User: An arginine on a helix stands out at the site on this target, a GNAT family acetyltransferase from Bacillales.

The target is: MIKTYEAKYKQEIVDLVLYVQNSEFHLNIGIEEQSDILDIPTYYLADGGNFWVALNEAGNVIGTIGLQQLTEELYILKKFFIYSDYRGKAFSLELFNELIIYAKKQGIKTVILDTPSIATRSHRFYEKNGFKGISKQDLPVHYDYPDRDSLLYRLNL

The starting minibinder is: GLSDAYEEARDFIRKNPDPRDQIRKLYDIHIEYEDTPYAAPLFKLADRAEGAGFAVEADPDITTVEEKEKAVAEKYLAIIDEMEAAQ

Computed backbone of the complex, before any changes:
Amino acid sequence: MIKTYEAKYKQEIVDLVLYVQNSEFHLNIGIEEQSDILDIPTYYLADGGNFWVALNEAGNVIGTIGLQQLTEELYILKKFFIYSDYRGKAFSLELFNELIIYAKKQGIKTVILDTPSIATRSHRFYEKNGFKGISKQDLPVHYDYPDRDSLLYRLNL
Amino acid sequence: GLSDAYEEARDFIRKNPDPRDQIRKLYDIHIEYEDTPYAAPLFKLADRAEGAGFAVEADPDITTVEEKEKAVAEKYLAIIDEMEAAQ
């Protein structure tokens, strides 16, 4: 089941994000370095963005996806994480579809994302769902992201 | 079958040293079998392999491209062997 963010999910979201980043991706990122997941209302909900969770049958958070506003028409997809036991099921597509349905309702024209070049599962998913690779020069605004040999993708709505 | 998919994966890994190409190939094999009972184990193979690749990338003792390629191929082939033995 996909639901919009509520404060009761905060700790479970933090746990999932840190687990995937540090236990699976080995990025060694402390919670102190990620103000956005500590304050989802401010970083995702206060303007045109949004944040969702996927819940299993027990009501536990097993996946996340966020949409953050960069400009009036340009948004970034962030924090798309799912616990490994729930990958390869419908949850990834359900989370993504909720974001896209919301974006279309809001009149959002462009969704971008950056993803590490080694995150191949994400590349395949985004390409299958209409994202196209772009260069940094194709962005209409300056956008800083960690230089980890990242790929940029864009979806025009 | 599944045995054919595992051998296709091994053959690609042995012939193609770039770890990103290898993981992309594993997901391509999963897609090839997506309408079969083999879809789930082939997805799990690609997912496990990708996680192991992140561990190699994070290892401070593995510093050259050649060392990374060797470590990654070794881990991916071991995962394939393990999953085939458990089927």

That arginine is target R124. What does the binder replacement E50R do?

Expert: Every structure and outcome here is computed rather than measured. E50R reduces predicted binding, so the start remains the baseline, the best design so far. Neither the start nor this helix 3 mutant docks reliably, so contacts cannot explain why.

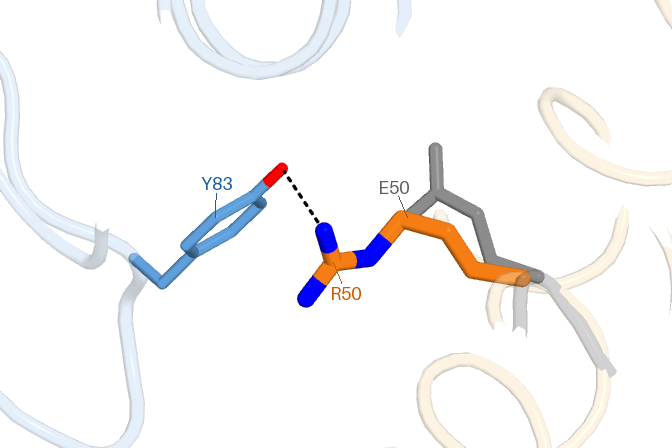
E50R beside target Y83, with the old binder laid onto the new pose, the old side chain gray, the new one orange and the target residue blue. Each close-up shows one of several predicted models, with close polar atoms joined by dashes; the discussion ignores those that don't recur across predictions.

User: And Y27W, on helix 2?

Expert: Predicted binding is essentially unchanged, and the baseline stays. The binder's placement is uncertain with either aromatic ring.

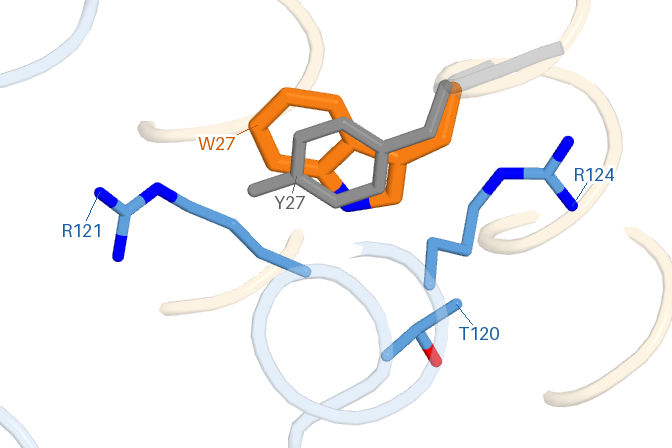
Y27W with target T120, R121 and R124.

User: What about F54Q/A55Y?

Expert: This helix 3 pair reduces predicted binding and is dropped. It removes one aromatic side chain and adds another next door, but there is still no dependable pose to interpret.

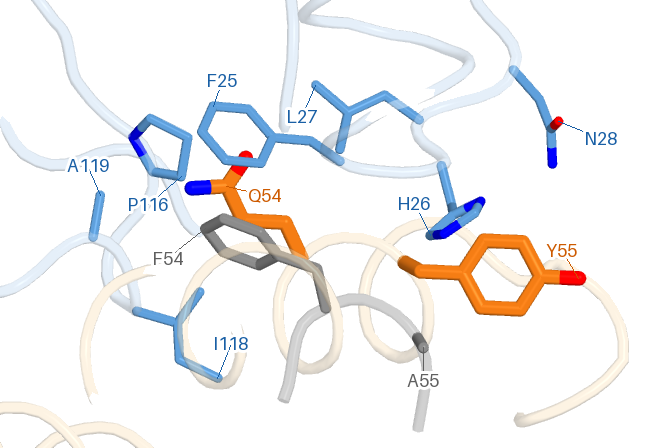
F54Q/A55Y with target residues including F25, H26, L27 and I118.

User: How does R24N/G51L fare?

Expert: The modelled interface improves greatly, making this the baseline. The binder now has a defined pose. On helix 2, N24 hydrogen-bonds to target R124, including through the backbone, while L51 on helix 3 rests against target E24 and F25. Removing a positive charge near R124 may relieve repulsion, and leucine offers nonpolar surface and helix stability that glycine lacks. Their separate contributions are unknown.

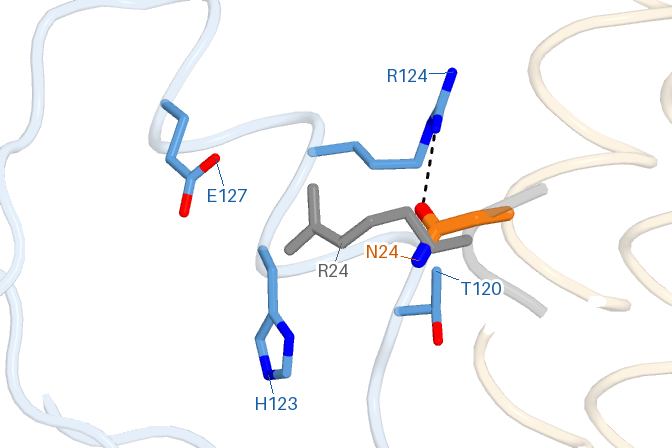
R24N with target T120, H123, R124 and E127.

User: From there, what does N24T/D28W do?

Expert: Predicted binding is sharply reduced, so neither is kept. In the baseline, both helix 2 positions engage target R124, N24 through hydrogen bonds and D28 through a salt bridge. The mutant has no reliable placement, plausibly because tryptophan removes the charge and threonine alters the hydrogen-bonding geometry.

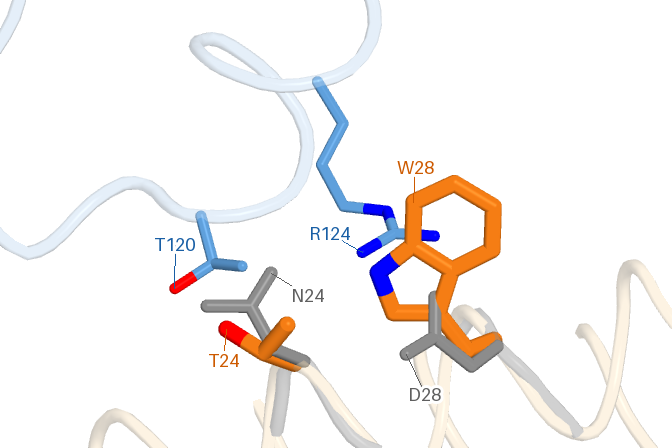
N24T/D28W laid onto the earlier design's pose, with target T120 and R124.

User: And Y27D/F43K?

Expert: The modelled interface deteriorates badly, and the baseline stands. Binder Y27 lies against target T120, R121 and R124, and F43, on helix 3, against R87, G88 and R121. With both rings gone, docking becomes uncertain. These arginines probably offer packing surface as well as charge, and lysine may also be repelled by them.

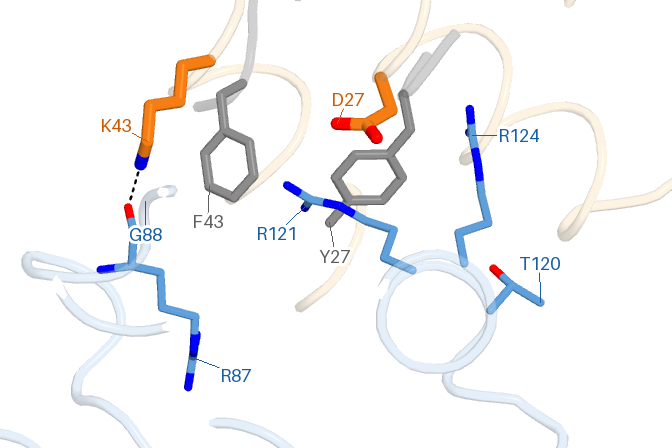
Y27D/F43K with target R87, G88, T120, R121 and R124.

User: What happens with G53L?

Expert: Predicted binding is greatly improved, and L53 joins the baseline. Glycine at this helix 3 position makes no consistent contact, whereas leucine meets target I118, a natural hydrophobic partner. Elsewhere, binder K44 gains a hydrogen bond to target S84, E50 reaches A119 and F54 reaches L27, while binder A55 and A58 stop packing against H26. The helix seems to settle a little differently.

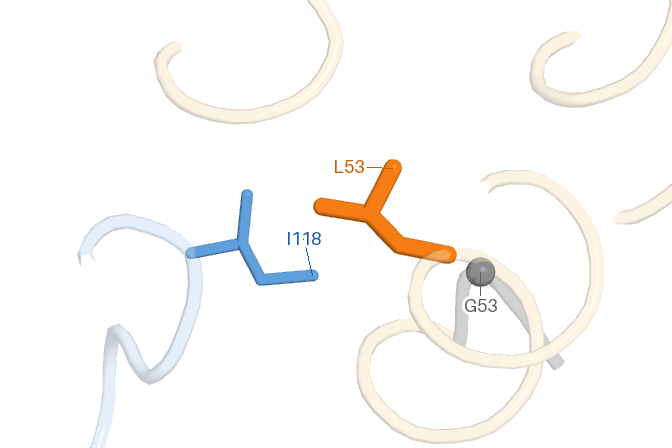
G53L with target I118.

User: How about R20V/D47E?

Expert: It strongly reduces predicted binding and is set aside. Binder R20, on helix 2, contacts target S117 and I118, while D47, on helix 3, hydrogen-bonds to S84 and forms a salt bridge with R87. The mutant no longer docks convincingly. Valine may lack the reach, or glutamate may be too long despite keeping the charge.

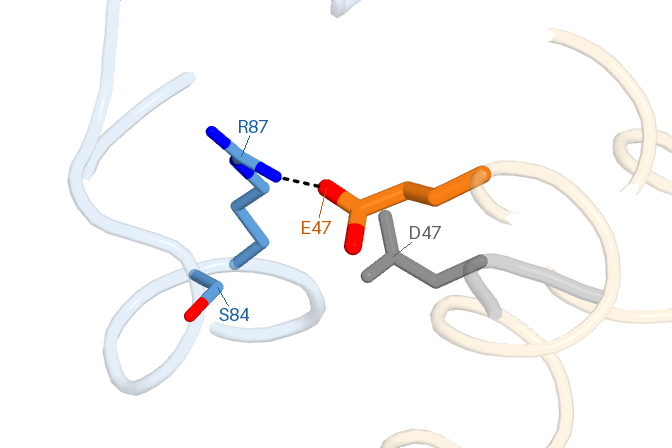
D47E with target S84 and R87.

User: What does I23S do?

Expert: The modelled interface deteriorates markedly, so the baseline stays. This helix 2 serine keeps isoleucine's contact with target T120 and adds a hydrogen bond to it. Binder N24 also gains packing with T120, E50 with target F25, and E34 forms a salt bridge with target K128. However, N24 loses a hydrogen bond to R124, and Y27 and E50 lose their packing against T120. Those losses may outweigh the gains.

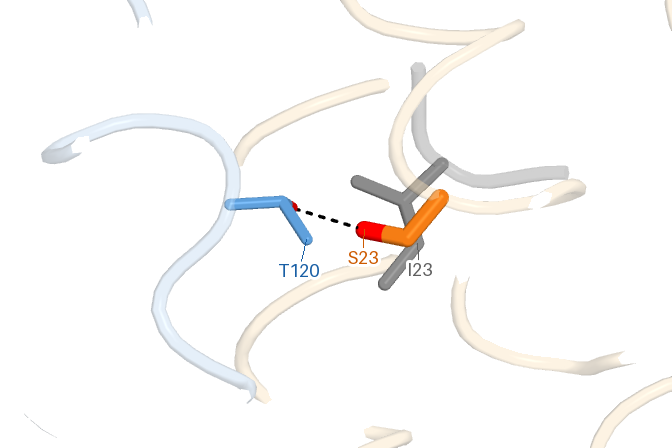
I23S with target T120.

User: And F54V/E57I, on helix 3?

Expert: Predicted binding is much reduced, and the pair is dropped. Binder F54 spans target F25, L27, P116, I118 and A119, but valine reaches only F25 and I118. Position 57 meets I118 either way, and binder A58 regains packing with H26. Poorer coverage of the hydrophobic patch is the likely cause, though E57I may contribute.

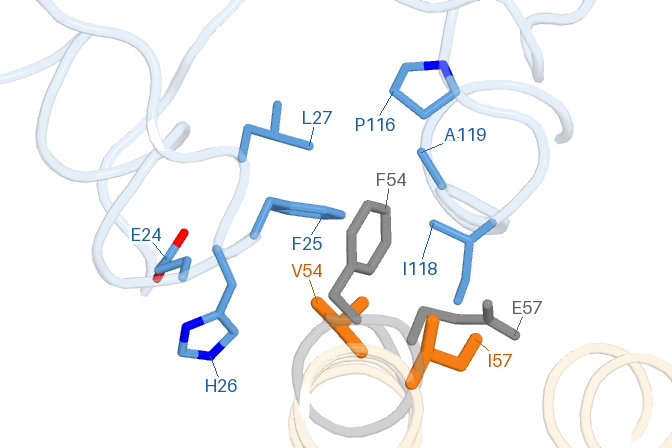
F54V/E57I with target residues including F25, L27, P116, I118 and A119.

User: What about I31Y?

Expert: This replacement reduces predicted binding greatly and is not kept. On helix 2, isoleucine only grazes target R124, and tyrosine merely brushes R124 and K128. Binder D47 even gains a salt bridge with target R121, so the contacts do not explain the decline.

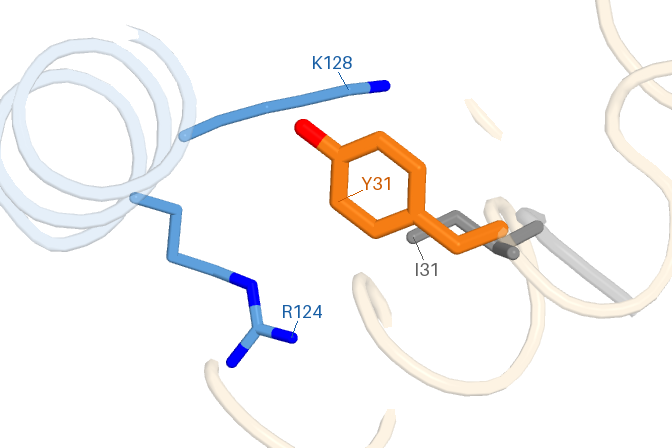
I31Y with target R124 and K128.

User: How does E50Q/A58G compare?

Expert: The modelled interface deteriorates severely, leaving the baseline in place. Binder E50 sits against target A119 and T120 and hydrogen-bonds to the backbone of T120 and R121. Glutamine keeps those bonds and the A119 contact, and adds a bond to the I118 backbone. Position 58 hardly reaches target H26 either way. Meanwhile, binder R20 loses its packing with S117 and I118, and K44 its bond to S84. A charged carboxylate may suit that backbone better, or glycine may loosen helix 3.

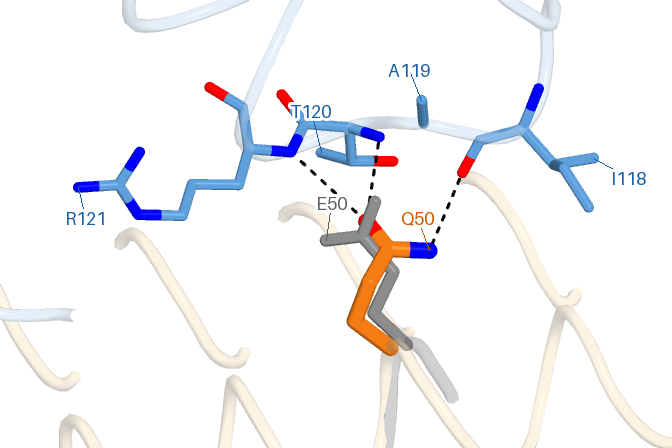
E50Q with target I118, A119, T120 and R121.

User: And R20D/E50Y?

Expert: Predicted binding is heavily reduced, so neither carries forward. No trustworthy pose remains. Tyrosine probably cannot reproduce glutamate's bonds to the target backbone, and the short, acidic aspartate may be a poor substitute for arginine against target S117 and I118.

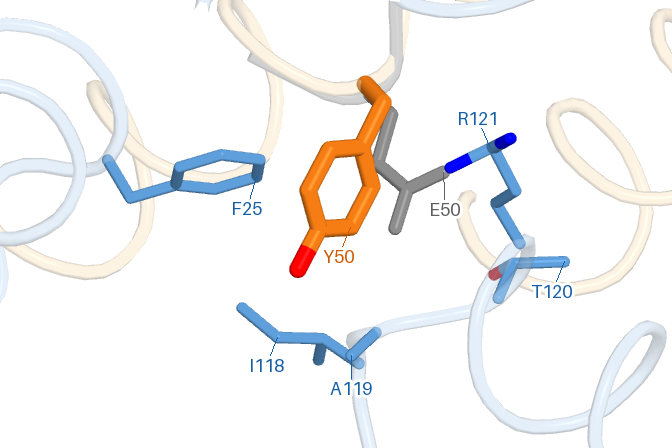
E50Y laid onto the earlier design's pose, with target F25, I118, A119, T120 and R121.

User: What does D47W/E57D do?

Expert: The modelled interface deteriorates steeply, and the baseline holds. The mutant cannot be placed with confidence. Bulky tryptophan removes the carboxylate that engages target S84 and R87, and shortening binder E57 may cost its contact with I118. Either could be responsible.

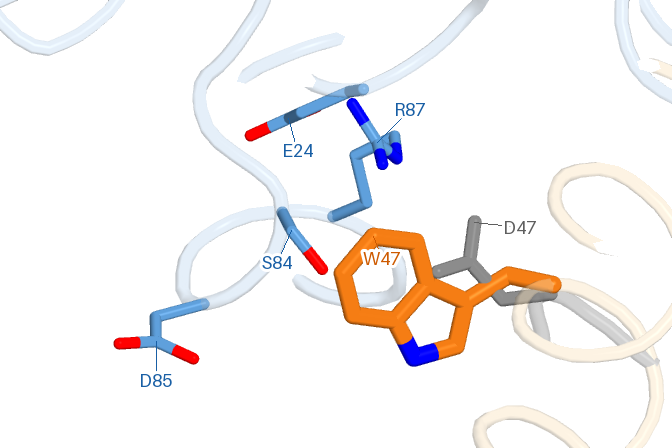
D47W laid onto the earlier design's pose, with target E24, S84, D85 and R87.

User: How about I23S/I31D?

Expert: Predicted binding is improved, and both enter the baseline. Where I31 only grazes target R124, D31 forms a salt bridge. S23 again touches and hydrogen-bonds to target T120, and binder N24 gains packing there, this time keeping its bonds to R124. Binder R20 loses packing with S117, and K44 its bond to S84. Since I23S alone does much worse, D31 appears to make the difference, probably through its charge. Whether it needs the serine is unknown.

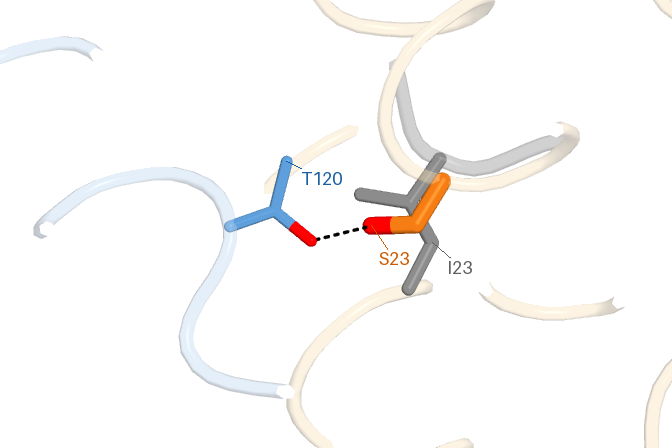
I23S with target T120.

User: Which design comes out best overall?

Expert: The mutant carrying I23S/R24N/I31D/G51L/G53L, whose modelled interface is confident and greatly improved over the start: GLSDAYEEARDFIRKNPDPRDQSNKLYDIHDEYEDTPYAAPLFKLADRAELALFAVEADPDITTVEEKEKAVAEKYLAIIDEMEAAQ

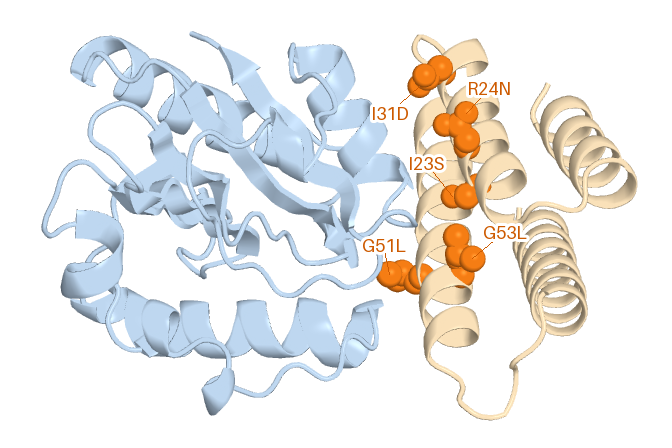
The whole final complex, with the target pale blue, the binder pale orange and side chains that differ from the start as orange spheres.

User: What does this target want from a binder?

Expert: On helix 2, the predictions favor surrounding target R124 with hydrogen-bonding N24, acidic D28 and D31, and aromatic Y27. Nearby, binder R20 reaches target S117 and I118 and pairs with D149.

On helix 3, they favor hydrophobic L51, L53 and F54 over the patch around target F25 and I118, with E57 alongside. Aromatic F43 lies against target R87 and R121, the short acid D47 meets S84 and R87, and E50 engages the backbone of T120 and R121.

They disfavor tyrosine at 31 and serine at 23 without D31. Mutants that remove the interface's aromatic rings or replace its acids, even conservatively, also fare poorly, although that evidence comes mostly from paired replacements.